# Interface edits in a nanobody designed against a Dysgonomonas pyrophosphokinase

The target is 2-amino-4-hydroxy-6-hydroxymethyldihydropteridine pyrophosphokinase from Dysgonomonas.

Target sequence: MNVYLQTVMNTFIISMGSNENRAANMSRCRYLLSKDYPEVVFSEMINTEPYGETYHSDFYNQLALINSEDSELIVAEKLKRIESEIGRRSEEKSQGIIKIDVDLLVVNGKIIKSEDFERPYISSLFDNLNKKG

Starting nanobody, numbered sequentially along the chain: QVQLVESGGGLVQVGGSLRLSCVVSGSDFSSAIAGWYRQAPGKRREMVADIFPDGSTDYAGSVKGRFTISRDNAKKTSYLQMNNVKPEDTGVYYCRLLDDSPYWGQGTQVTVSS

The predicted pose of the binder on its target:
């Protein structure tokens, strides 16, 4: 009994958002994510009003579905690299500027960021993503 | 409906050249990123080359200097010129178009023989 090639595939749902240079930054995020994960599936992209008190500009929001042998930690590191490459800076968040926000939302069916999940647009994008998947 | 049709695959000797073409219909080709990906047996699909609407390019390190991607927006076609091919270039080559979503062709086999 020597089956050594057991592959554990994980399923990730990733949240993407931008309120500055939105079309360009979302497009670059899709590109960088698809380069790391070629079989990624994207939901439709929607325009949403800012949530909370910090932000004053509308967002584009979109979800992505990936399946990968990568661990949650590895995926999170790649998402941070994507944010860095697009040029997100921490001081801009306090100014209400999000060039790109790309985060893990769901891992293997388990919700990781419950406060983000309260946003009204999330269920619509999940439904759209499931119809594509 | 977006359709991508690859052509030009086949058998090529080590050190030889091959040119792949991808004709796109049903999209605004000129505004999308066009690309080529490949999958060898037992491996994941990997990026080979992408060309942006402005003509700028991105290449995998393993093909830089040997492969060239180009596009002809009038013909809605992307091309992959493969020069100095190596055995590790063997695989199924897929054209890809990326706008709001990725669209894929059915793939064309490239086999590098010694």
């Amino acid at each position: 009994m020597n089956v050594y090639l057991q592959t554990v595939m994980n399923t990730f749902i990733i949240s993407m958002g931008s309120n500055e240079n939105r079309a360009a930054n979302m497009s670059r995020c899709r590109y960088l994510l698809s380069k790391d994960y070629p079989e990624v599936v994207f939901s439709e992209m929607i325009n949403t009003e800012p949530y909370g008190e910090t932000y004053h500009s509308d967002f584009y929001n979109q979800l992505a579905l990936i399946n990968s042998e990568d661990s949650e930690l590895i995926v999170a590191e790649k998402l941070k690299r994507i944010e860095s490459e697009i040029g997100r800076r921490s001081e801009e968040k306090s100014q209400g500027i999000i060039k790109i926000d790309v985060d893990l939302l769901v891992v293997n069916g388990k919700i990781i960021k419950s406060e983000d999940f309260e946003r009204p647009y999330i269920s619509s994008l999940f439904d759209n993503l499931n119809k594509k998947g | 409906q977006v359709q991508l049709v690859e052509s030009g695959g086949g058998l090529v000797q080590v050190g030889g050249s091959l040119r792949l073409s991808c004709v796109v219909s049903g999209s605004d080709f000129s505004s999308a990123i066009a690309g080529w990906y490949r999958q060898a047996p037992g491996k994941r699909r990997e990026m080979v080359a992408d060309i942006f609407p402005d003509g700028s390019t991105d290449y995998a390190g393993s093909v830089k200097g040997r492969f060239t991607i180009s596009r002809d927006n009038a013909k809605k076609t992307s091309y992959l010129q493969m020069n100095n091919v190596k055995p590790e270039d063997t695989g199924v080559y897929y054209c890809r178009l990326l706008d709001d979503s990725p669209y894929w062709g059915q793939g064309t086999q490239v086999t590098v023989s010694s």

All structures and binding changes described here are computed predictions, not measurements.

## 1. R96->G and D100->T

The binder's CDR3 edits R96->G and D100->T are strongly disfavored by the calculation. In the starting design, R96 hydrogen-bonds to S34 on a target helix, while D100 forms a salt bridge with target R30 and a backbone hydrogen bond with target Q62. Glycine has no side chain and threonine no charge, so either could be costly, but the variant cannot be placed reliably enough to tell. The starting design remains the running best.

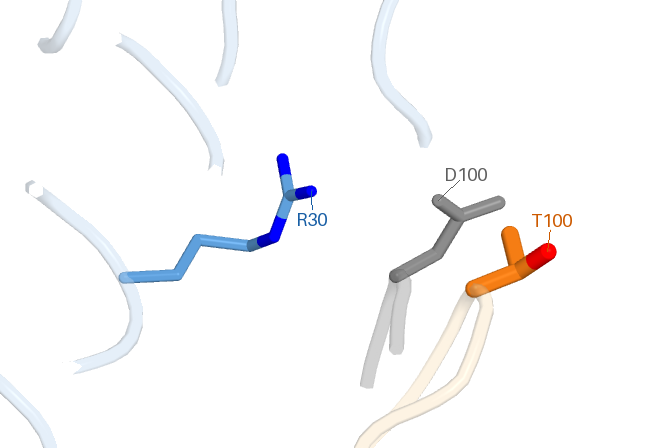
D100->T near target R30, with the variant laid onto the earlier pose, the old side chain in gray, the new in orange and the target residue in blue. Each close-up shows one of several predicted models, with close polar atoms joined by dashes; only those that persist from model to model count as bonds in the text.

## 2. A32->S and D99->N

The calculation favors A32->S in CDR1 with D99->N in CDR3, and both are carried forward. Binder position 32 has no persistent target contact before or after, and N99 keeps the backbone hydrogen bond to target R30. Elsewhere, framework R44 gains packing and a salt bridge with target E69, while binder R45 leaves target P38 and D100 loses its bond to target Q62. The edited residues' own contacts do not explain the gain.

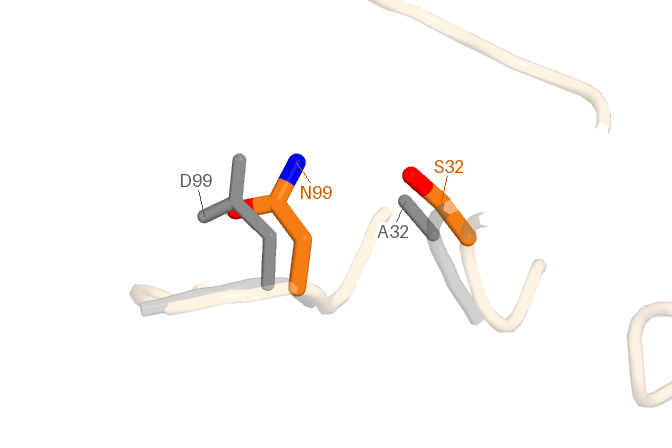
D99->N and A32->S, with no target residue near enough to draw.

## 3. D50->Y and R96->I

Pairing D50->Y in CDR2 with R96->I is heavily disfavored, and neither edit is kept. In the running best, D50 lies against target Y31 and hydrogen-bonds to it. Tyrosine may crowd that spot, and isoleucine cannot reproduce the arginine's hydrogen bond to target S34. Both explanations are tentative, since no dependable binding geometry emerges.

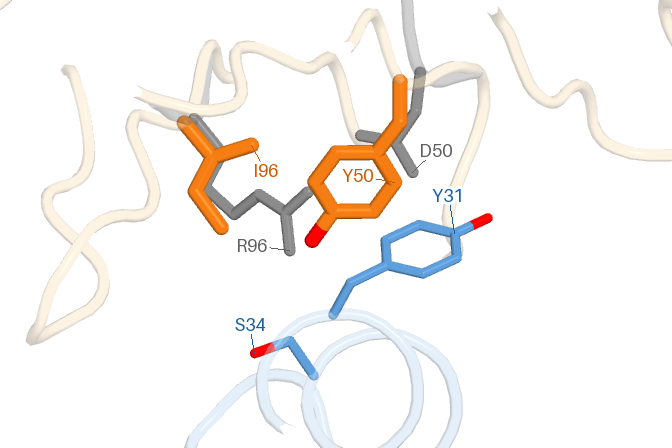
D50->Y and R96->I with target Y31 and S34.

## 4. D50->F and L98->Y

The variant with D50->F and the CDR3 edit L98->Y is disfavored and set aside. Both original residues rest on target Y31, but the nanobody now binds differently in the model. F50 meets target A23, A24 and S27, while Y98 touches target N21, A24 and R28 and hydrogen-bonds to N25. The larger rings may not fit around Y31 together, and the new contacts apparently do not compensate.

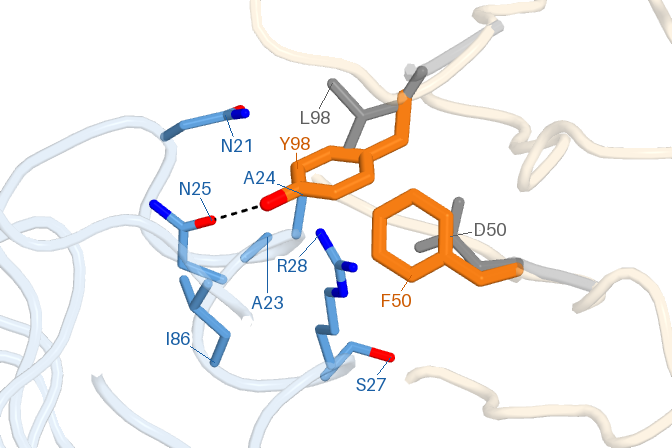
L98->Y and D50->F among target N21, A23, A24, N25, S27 and R28, with the old binder laid onto the new pose.

## 5. I33->L and F52->L

The calculation strongly disfavors I33->L in CDR1 with F52->L in CDR2, so the running best stands. Binder I33 and F52 both press against target Y31, whereas the variant has no trustworthy placement. The replacements are still hydrophobic, which suggests that shape matters around this tyrosine, although the two effects cannot be separated.

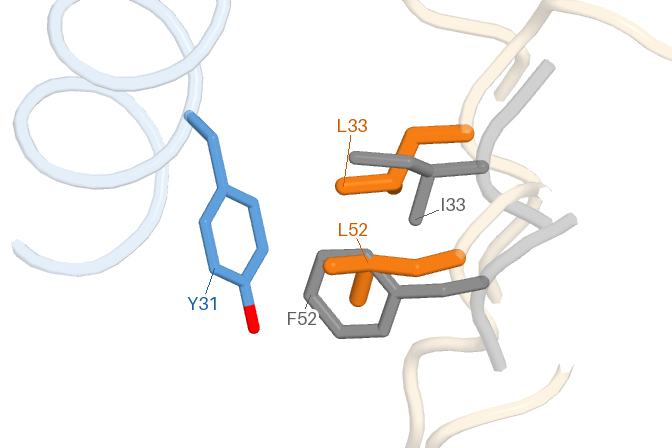
F52->L and I33->L around target Y31.

## 6. P102->M

On its own, the CDR3 edit P102->M is favored and joins the running best. Proline touches F42 in a target loop, and the longer, flexible methionine reaches both V40 and F42, plausibly covering this hydrophobic patch better. Binder L98 adds contacts with target R30 and F42, and D100 recovers its backbone bond to target Q62. In exchange, binder R44 and W104 lose their packing against target E69 and P38, respectively.

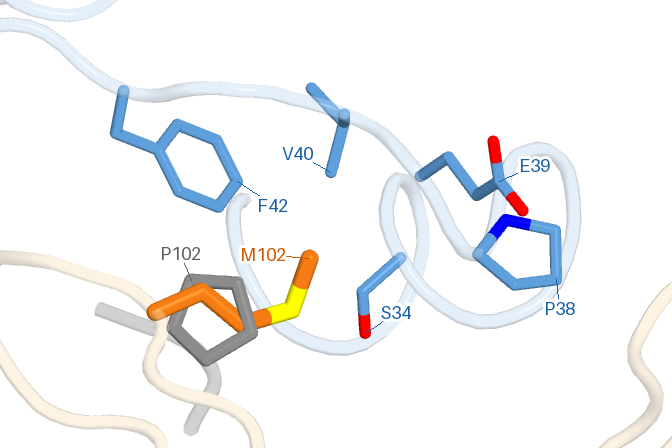
P102->M beside target S34, P38, E39, V40 and F42.

## 7. I33->H and M102->N

Together, I33->H and M102->N are favored by the calculation, giving a new running best. H33 stays against target Y31. N102 retains the contact with target F42 and trades packing on V40 for hydrogen bonds to the target backbone at P38 and V40. Framework Y37 gains a bond to the backbone of target S34, while binder D50 loses its bond to Y31. An amide suits a loop's exposed backbone groups, which may explain the gain, but neither edit can be credited alone.

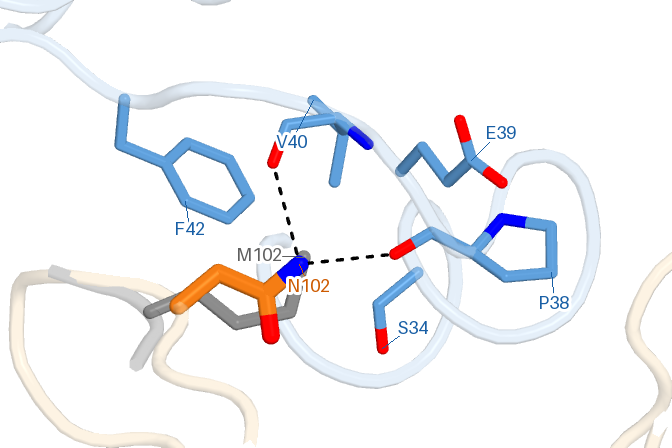
M102->N beside target S34, P38, E39, V40 and F42.

## 8. D58->E and S101->Q

D58->E in CDR2 and S101->Q in CDR3 are strongly disfavored as a pair and are dropped. D58 touches and hydrogen-bonds to target Y31 while forming a salt bridge with target K35. E58 pairs with target R28 instead. Q101 only grazes target K132, to which serine donates or accepts a hydrogen bond. Both edits preserve charge but add length, so reach appears to matter at one or both sites.

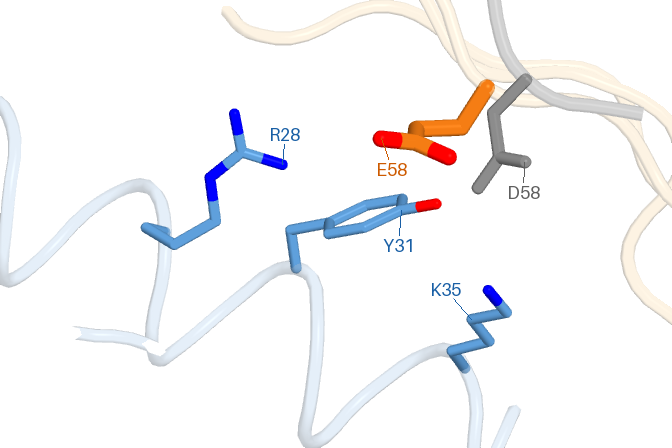
D58->E with target R28, Y31 and K35.

## 9. H33->F

The calculation heavily disfavors the single edit H33->F, and histidine stays. Phenylalanine still lies against target Y31 and adds a backbone hydrogen bond to target S27. However, binder Y37 loses its bond to target S34, R44 its salt bridge with target E69, and D50 its packing on Y31. The larger, nonpolar ring may disturb how the rest of the nanobody sits.

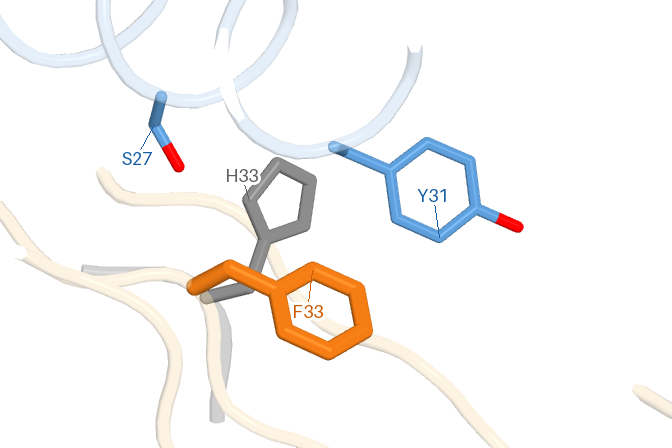
H33->F near target S27 and Y31, with the old binder laid onto the new pose.

## 10. H33->F and R96->H

Combining H33->F with R96->H is also strongly disfavored, leaving the running best unchanged. F33 keeps target Y31 as a neighbor, but H96, shorter than arginine, loses target S34 and finds no lasting partner. Binder D50 and N102 gain hydrogen bonds to Y31 and S34, respectively. These seem insufficient to offset the losses, which include the salt bridges from binder R45 to target E39 and from binder D100 to target R30.

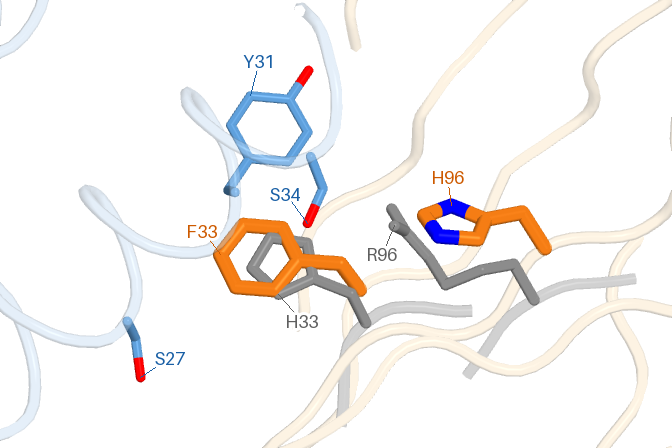
H33->F and R96->H with target S27, Y31 and S34.

## 11. F52->L and D58->F

F52->L with D58->F is disfavored by a wide margin and is discarded. L52 preserves the contact with target Y31, but F58 merely brushes that ring and can supply neither the aspartate's hydrogen bond nor its salt bridge with target K35. Binder Y37 also loses its bond to target S34. The contacts point toward position 58, though F52->L may contribute.

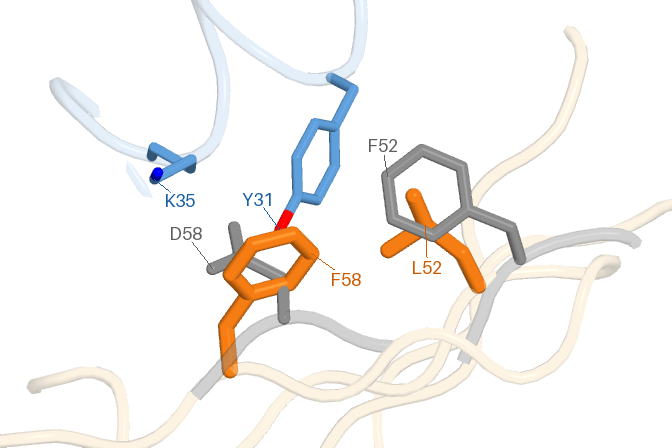
D58->F and F52->L with target Y31 and K35.

## 12. H33->E and R96->S

The calculation strongly disfavors H33->E with R96->S, and neither is retained. E33 still touches target Y31 and adds a backbone hydrogen bond to target S27, while S96, probably too short, no longer engages target S34. The nanobody shifts, bringing its F52 onto S27 but detaching its Y37 from target S34 and P38 and its R44 from target E69. The new CDR contacts appear to be a poor trade for these.

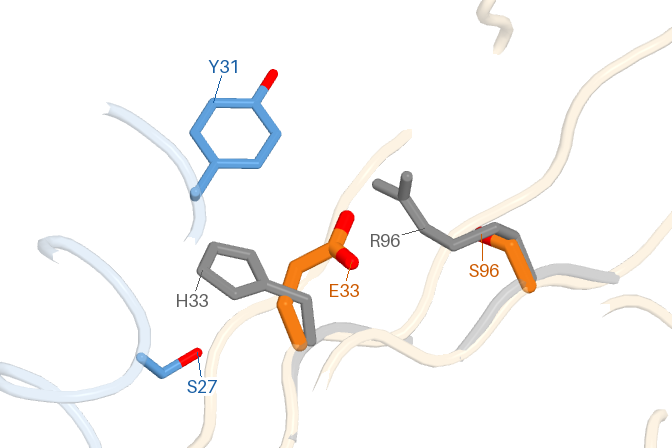
H33->E and R96->S near target S27 and Y31, with the old binder laid onto the new pose.

## 13. D58->N and S101->V

The variant carrying D58->N and S101->V is heavily disfavored and goes no further. Asparagine resembles aspartate in size but lacks the charge that pairs with target K35, and valine lacks the hydroxyl with which serine can bond to target K132. Either loss could matter, but the predicted placement is too uncertain to show new contacts.

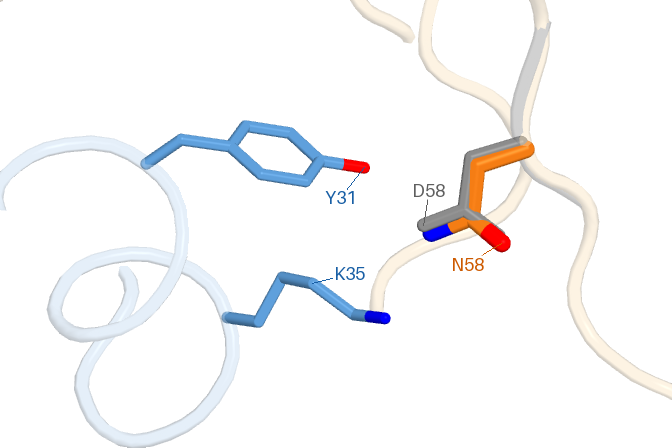
D58->N near target Y31 and K35, with the variant laid onto the earlier pose.

## 14. N99->T

N99->T alone is disfavored, so asparagine remains. Both residues make the same backbone hydrogen bond to target R30, leaving the result unexplained by contacts. Threonine branches close to the backbone and might suit this part of CDR3 less well.

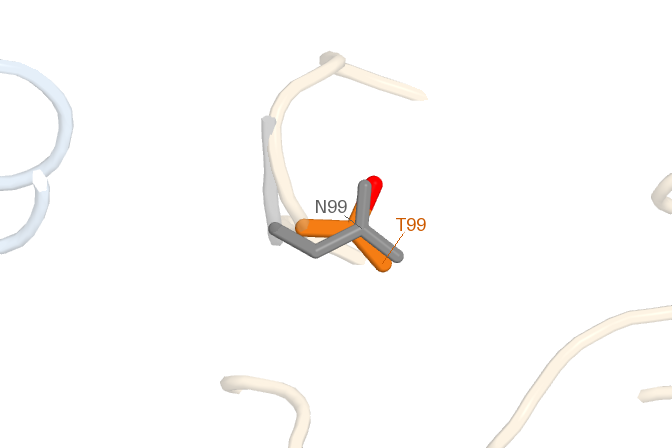
N99->T, with no target residue near enough to draw.

## 15. D100->N

The calculation is essentially indifferent to D100->N, and the running best keeps aspartate. The salt bridge with target R30 becomes a hydrogen bond, and the backbone bond to target Q62 persists. A neutral polar partner for R30 therefore seems sufficient, so the lost charge at position 100 is unlikely to explain variant 1 by itself.

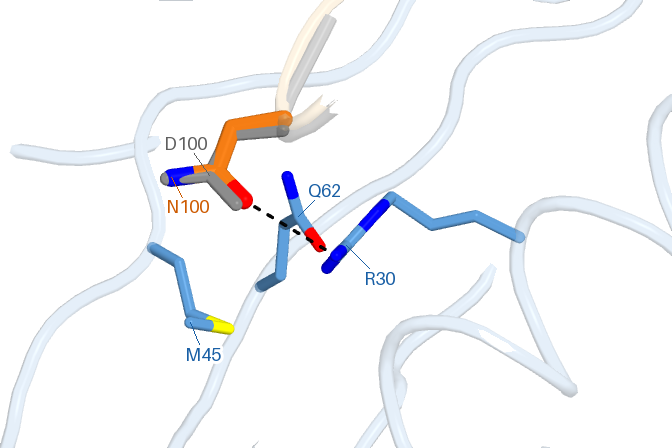
D100->N with target R30, M45 and Q62.

## The resulting design and what the target favors

The best design overall is variant 7, which differs from the start by A32->S, I33->H, D99->N and P102->N. The calculation strongly favors it over the starting nanobody, and its interface is predicted with moderate confidence.

Final sequence: QVQLVESGGGLVQVGGSLRLSCVVSGSDFSSSHAGWYRQAPGKRREMVADIFPDGSTDYAGSVKGRFTISRDNAKKTSYLQMNNVKPEDTGVYYCRLLNDSNYWGQGTQVTVSS

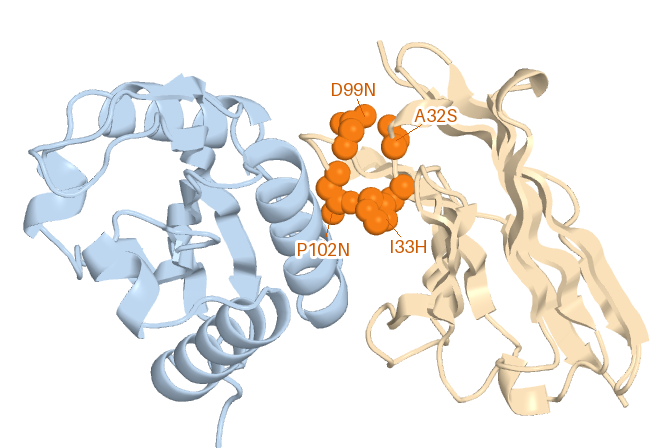
The whole final complex, with the target in pale blue, the binder in pale orange and the side chains that differ from the start as orange spheres.

The predictions favor a binder that surrounds target Y31 with H33, D50, F52, D58 and L98. Position 58 appears to need a short, acidic side chain that can engage both Y31 and target K35. Position 33 accommodates isoleucine or histidine, but phenylalanine is strongly disfavored.

In CDR3, the favored residues are a long hydrogen-bond donor, R96, for target S34, asparagine over threonine at 99, aspartate or asparagine at 100 for target R30, and a small polar S101 for target K132. At 102, methionine improves on proline, and asparagine, which bonds to the target loop's backbone, does better still when accompanied by H33. Framework Y37, M47 and W104 support the modelled interface around target S34, K35 and P38, while binder R44 and R45 pair with target E69 and E39.

The predictions argue against replacing binder R96, D58, F52 or S101, and against aromatic rings at 50 and 98, although all of that evidence comes from paired edits. They also caution against edits that gain local contacts while moving the nanobody away from its established ones.